The chemical problem at this site on the tRNA methyltransferase TrmJ is how to cover a greasy patch of helices while accommodating the charged side chains around it. The starting minibinder, 65 residues long, lays two helices across the patch. The structures and binding effects described here may be plausible, but all are computed, not measured.

Target sequence: MLQPAWILSHTTHPGNVGSAARAIKTMGFSQLILVNPKDPMVKDSSEAIALASGAGDILQNMLISPTLAKACANYSLVFGLSARDREFGPPSISLQDACELAKQAIQTDQACAFLFGTERTGLDNEELQYCTHRVKIDANPSYSSINLAQAVMIAAYEMRRNLPDITPSETLKPLAKRAKLEAIESAMVHLQEGLIAIEFLDPKHPKKLLERLRALFDRAGLQEEEVDLLRGIAKQMLRKPSRE

Starting binder: SHSDDEDREIQKKENKELLKIMEKMLKKAQEMLKNGSGIDKDQLKAAIELFEYLIRLIKRPMAEQ

Predicted starting complex, target first:
């Protein structure tokens, strides 16, 4: 069954990720996506696990994407939560109107997502370019600061009010796909080349380490996004700066 | 099953050995970045990121035990 995804871009504190996972599970959602979080191993953070409470399954199943472009590519509607009015950018709508559009998208088998920026500054102008709509949560104008996990809870609650028959914990699989064998093998080749290029692997005797890494990746069940991360790192190990 | 217990022990030993290797590589890369090495600093930073990621990945199954 199609449900909205909940995307956190450039999150810096694993606790907010855990609290966000709890918030969406409380409201019957399960599709959490992180884009370029400060700690890419947030799934194993003791703080995130503790704050997720009974939503550890969402935390463990969440997708981690290297870019917002990739995370948003398959969505027809992306609602960017922004606390500030801006002269430029996508059209601004109320949270209620955003949730009504999301309901219509779900009913017509179109993917939609809610996107949240960093804890300190929210979505920047570049991130807003991936949004079809801006959504402002109306708050007290004398004190309008809303914590990231609180913003997620408010949006998830409003969305739940529009979809009262969504079952909370049983219904939805993560959008994440397990990597194909060919993709893992390609990443292994790139990692080998990268490690040789920086002289951390002897090209005459590479096999034992590579076999151990391959076994690790096989039992870890790498997702496509994790393989992409590894490939990007390997590319950086191979890249020689032209001017530095 | 006894076979399952043996497999778990073998896996724990392999993870421990791989963890030692990754920690040594991480330390070496960090020292090379700090002290200078002739290898580009951005390439070394990428290697550090790799080794940190791999260490966390190895520990993921161990933390669940």

Edits always name binder residues, and the starting design serves as the current lead until another outranks it.

## Design 1: P61D

P61, late in the binder's second helix, has no consistent contact with the target. With P61D, the design is predicted to bind far more weakly. No reliable pose emerges, so the contacts offer no explanation.

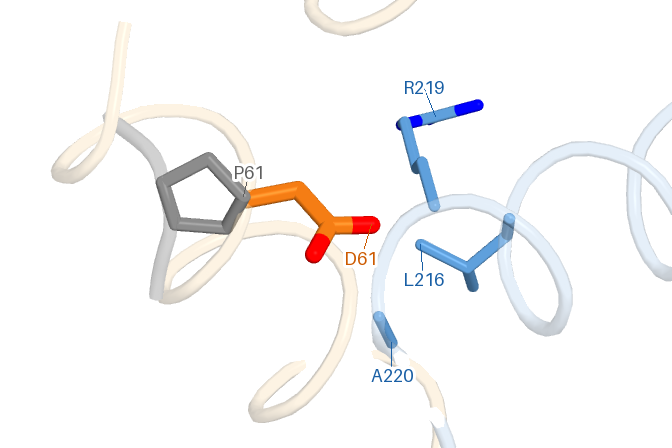
P61D overlaid on the earlier pose near target L216, R219 and A220, with the old side chain gray, the new one orange and target residues blue. Each close-up shows one of several predicted models, with close polar atoms joined by dashes; a bond that most other predictions lack is treated as absent in the text.

## Design 2: L44W+R56V

Both edits lie in the second helix, where L44 grazes target F200 and R56 pairs with target D39 and rests on M41. The design ranks worse. The tryptophan reaches target I198 and F200, but the valine finds no partner, so the added packing may not repay the lost salt bridge.

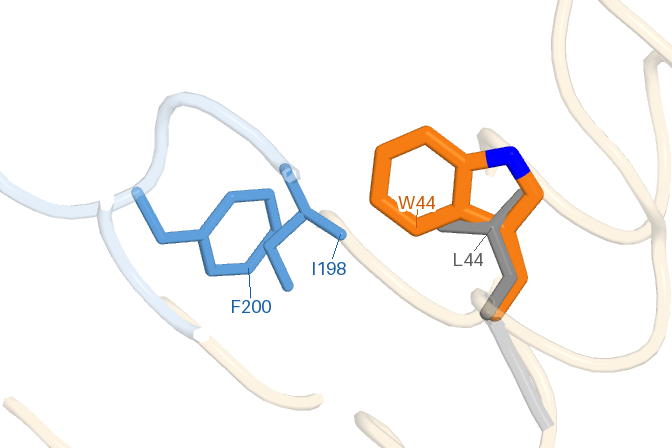
L44W beside target I198 and F200.

## Design 3: N15H+L50F

N15, in the first helix, hydrogen-bonds to target R219, while L50, in the second, sits against target L191, L195 and M237. This is a poorer predicted binder. The histidine barely reaches R219, and the phenylalanine trades M237 for target L230 and I233. Either the missing hydrogen bond or the bulkier ring could be responsible.

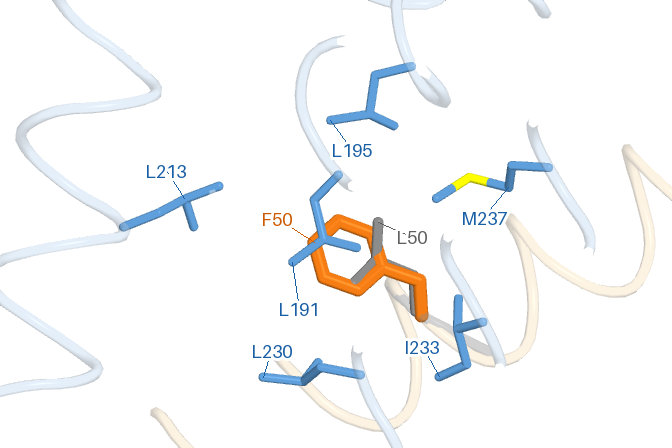
L50F among target L191, L195, L230, I233 and M237.

## Design 4: R56K+L57A

R56 contacts target D39 and M41, and its neighbour L57 nestles among target L216, F217, A220 and L222. The design is predicted to bind much worse. The pose shifts, the lysine holds no contact, the alanine only brushes L216, and binder R60 loses its salt bridge to target E226. Emptying the leucine's hydrophobic niche is a likely cost, though the edits are not separated.

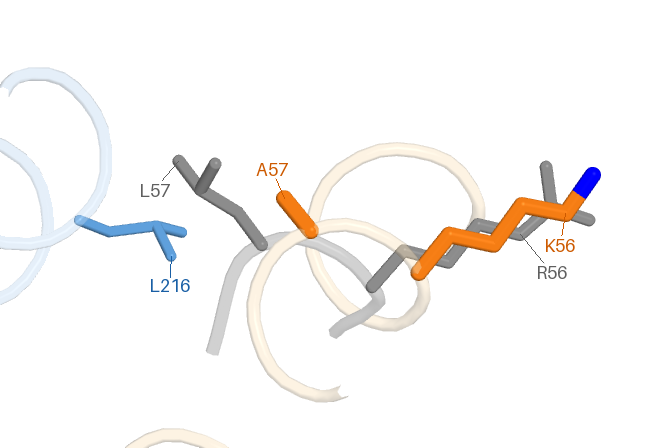
R56K+L57A with target L216.

## Design 5: A46H+Y53V

On the second helix, A46 touches target Q236 and M237, and Y53 lies against target M41, L229 and L230. The ranking is essentially unchanged, and the current lead stays. Histidine keeps the alanine's partners and valine keeps all but L229, suggesting some latitude in size at these positions.

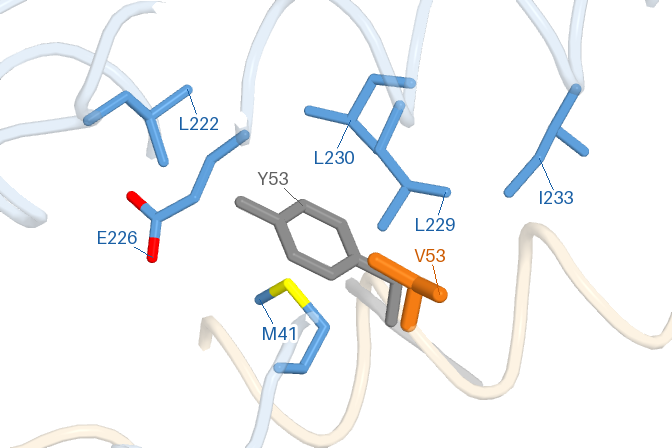
Y53V near target M41, L229 and L230.

## Design 6: Q43M+A47V

Early in the second helix, Q43 packs against target I198, M237 and R239 and hydrogen-bonds to the backbone of the latter two. A47 lightly touches I198 and M237. The design ranks far worse. Valine adds contact with target F200, but methionine cannot reproduce the amide's hydrogen bonds, which probably help fix the helix in place.

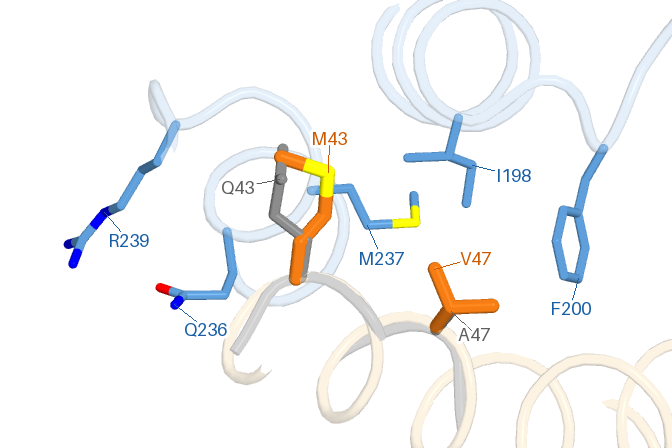
Q43M+A47V near target I198, F200, M237 and R239.

## Design 7: Q11I

Q11, in the first helix, leans on target R219 without hydrogen-bonding to it. Q11I is predicted to bind more tightly and becomes the current lead. Isoleucine keeps the same partner, and may suit the arginine's aliphatic stem better than an amide does.

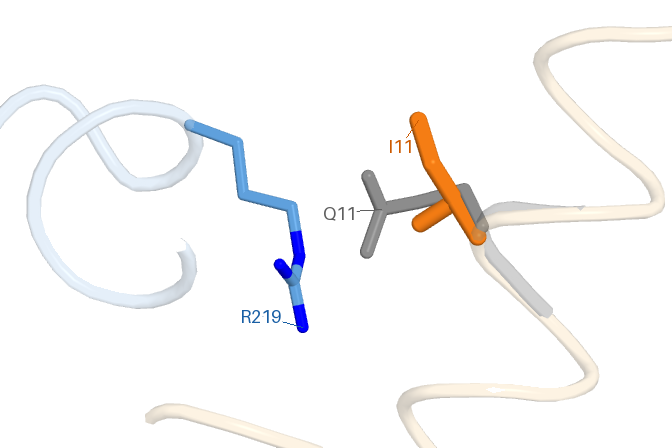
Q11I against target R219.

## Design 8: M32L+G38H

M32, late in the first helix, rests on target F200, while G38, in the connecting loop, has no lasting target contact. The result is a much poorer predicted binder. With no dependable pose, the contacts cannot tell us which edit matters.

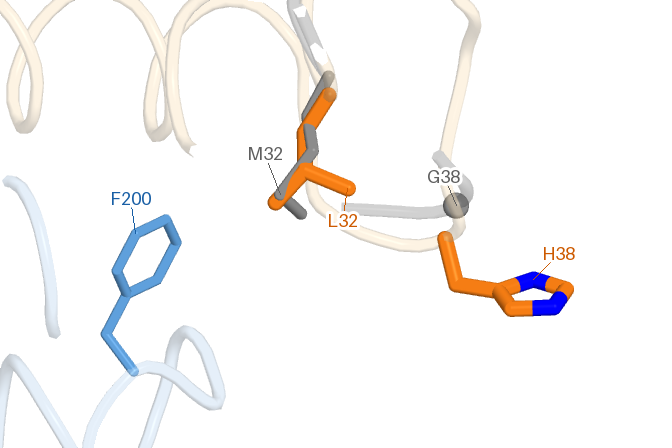
M32L+G38H overlaid on the earlier pose near target F200.

## Design 9: E14R+I39V

E14, in the first helix, forms a salt bridge with target R212, and loop residue I39 touches target I198 and E199. The design is predicted to bind far more weakly. The new arginine lies against target F88, and the valine retains only I198. Replacing an attractive charge pair with like charges is the likeliest cause.

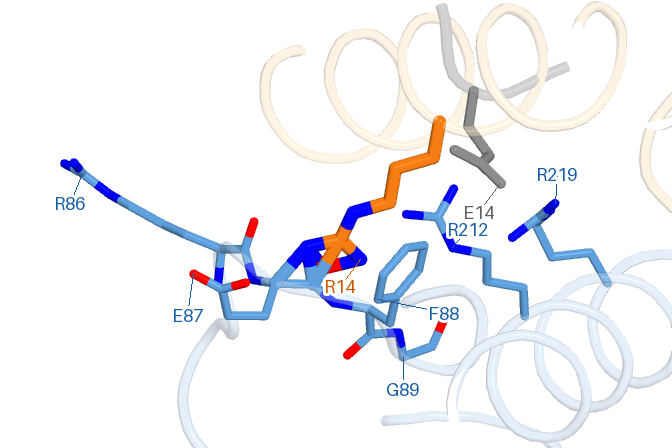
E14R with target F88, R212 and R219.

## Design 10: M25K+G38H+D42H+P61D

M25, in the first helix, packs against target F200 and L209. G38, D42 and P61 have no steady partners on the target. The combination ranks better, and all four edits pass into the current lead.

K25 stays on F200 and hydrogen-bonds to its backbone, H38 hydrogen-bonds to target E199, and D61 touches target L216 and pairs with R219. H42 remains unengaged. The new polar contacts around the patch plausibly help, but no edit can claim the gain. P61D alone and G38H with M32L both ranked far worse, so their effects apparently depend on the surrounding sequence.

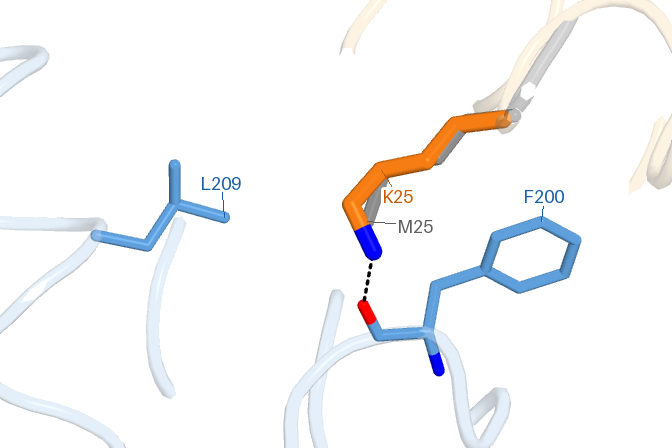
M25K beside target F200 and L209.

## Design 11: A29Y

A29, in the first helix, sits against target F200. A29Y is predicted to bind about as well, and is not kept. The tyrosine packs against target I198 and hydrogen-bonds to the backbone of I198 and F200. Meanwhile, binder K25 loses its hydrogen bond and K28 its contact with F200, so gains and losses may cancel.

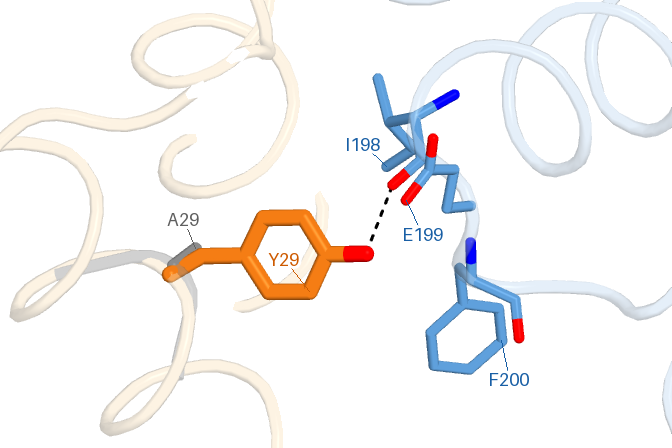
A29Y near target I198, E199 and F200.

## Design 12: E17I+L18D+K25L+Y53R

In the current lead, E17 pairs with target R212, L18 leans on the same arginine, and K25 holds target F200. Y53 hydrogen-bonds to target E226 and lies along L229 and L230. This design ranks far worse.

The binder adopts a different pose, with I17 and D18 on R212, L25 on target F200 and L213, and R53 bonded to E226 and the backbone of target A220. Both D18 and R53 form salt bridges, but these may be poor compensation for putting charges where nonpolar surfaces packed.

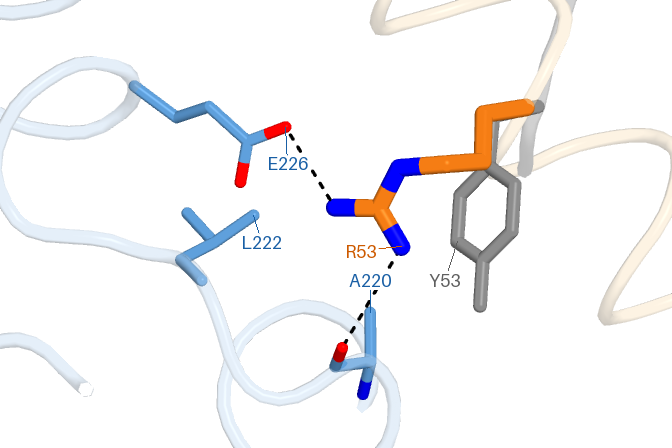
Y53R with target A220, L222 and E226.

## Design 13: S3Y+Y53F

S3, in the binder's N-terminal tail, makes no regular target contact, while Y53 meets target E226, L229 and L230. The pair gives a better predicted binder and becomes the current lead.

Y3 settles on target P91 and I93, and binder H2 and D7 gain contacts nearby. F53 gives up the hydrogen bond to E226 but keeps the packing and adds target L222. The wider footprint, a better match to the leucines, or both could explain the gain.

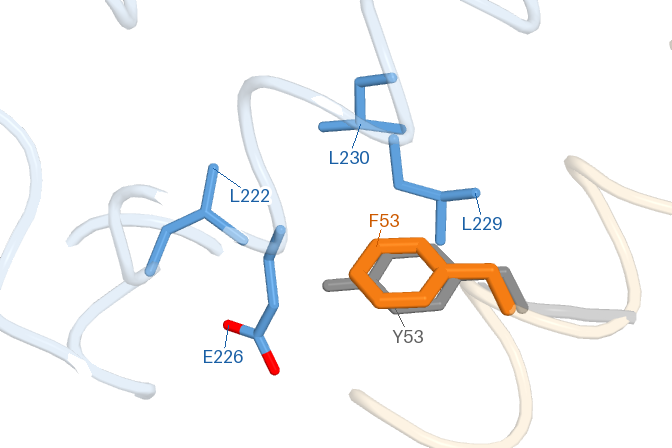
Y53F among target L222, E226, L229 and L230.

## Design 14: L18G+K28F+F53M+L54F

In the first helix, L18 touches target R212 and K28 touches F200. In the second, F53 covers target L222, E226, L229 and L230, and L54 meets L213 and F217. The design is predicted to bind much worse.

F28 and F54 keep their predecessors' partners, M53 loses L222, and G18 hardly touches R212. Glycine may destabilize the helix and F54 may crowd its site, but the contacts single out neither.

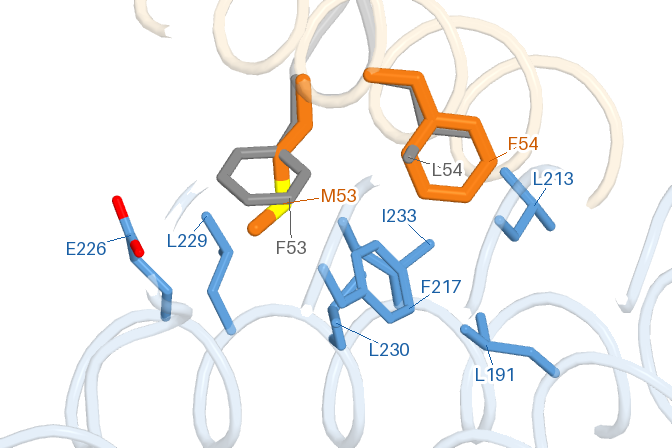
F53M+L54F near target L213, F217, L229 and L230.

## Design 15: I39L+L50V

Loop residue I39 touches target I198, and L50 spans target L191, L195, I233 and M237. The design ranks about level with the current lead and is not adopted. L39 keeps I198, while the shorter V50 lets go of L191 and L195. Binder H42 gains hydrogen bonds to the backbone of target Q236 and R239, perhaps offsetting that loss.

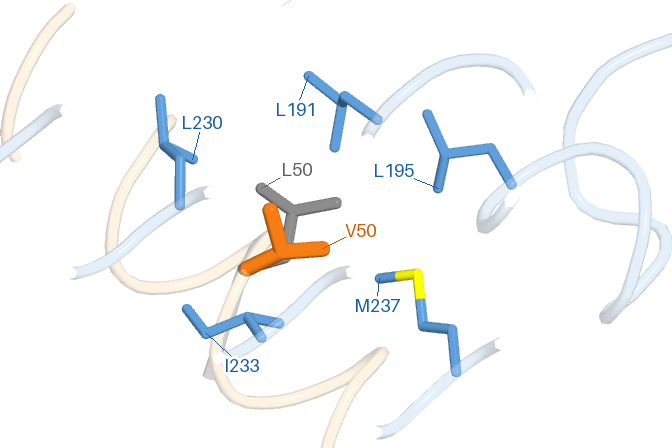
L50V with target L191, L195, I233 and M237.

## What this target wants

The best overall is design 13, which carries S3Y+Q11I+M25K+G38H+D42H+Y53F+P61D. It ranks far better than the start, and its interface is predicted with confidence.

Final binder: SHYDDEDREIIKKENKELLKIMEKKLKKAQEMLKNGSHIDKHQLKAAIELFEFLIRLIKRDMAEQ

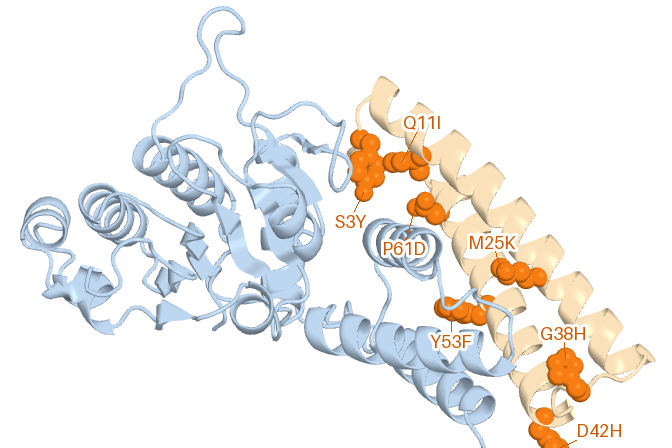
The final complex, with the target pale blue, the binder pale orange and side chains that differ from the start as orange spheres.

The predictions favor a hydrophobic face on the binder's second helix, with L50, F51, F53, L54 and L57 covering the target's helical patch. Leucine suits position 57, while 50 and 53 accepted valine in paired edits. Isoleucine at 11, against target R219, is the only improvement isolated to one edit. An aromatic residue at 3 may help by reaching target P91 and I93.

Around that core, the preferred designs offer binder acids at 14, 17 and 61 to target R212 and R219, and binder R60 to target E226. They also keep hydrogen-bonding side chains at 15, 25, 38 and especially 43, which grips the target's backbone.

Mostly on the evidence of combined edits, the predictions argue against reversing the charge at 14, removing the amide at 43, replacing R56, shrinking L57, or putting charges at 18 and 53. Extra bulk at 29, 44, 50 or 54 brought no predicted benefit in the designs that carried it.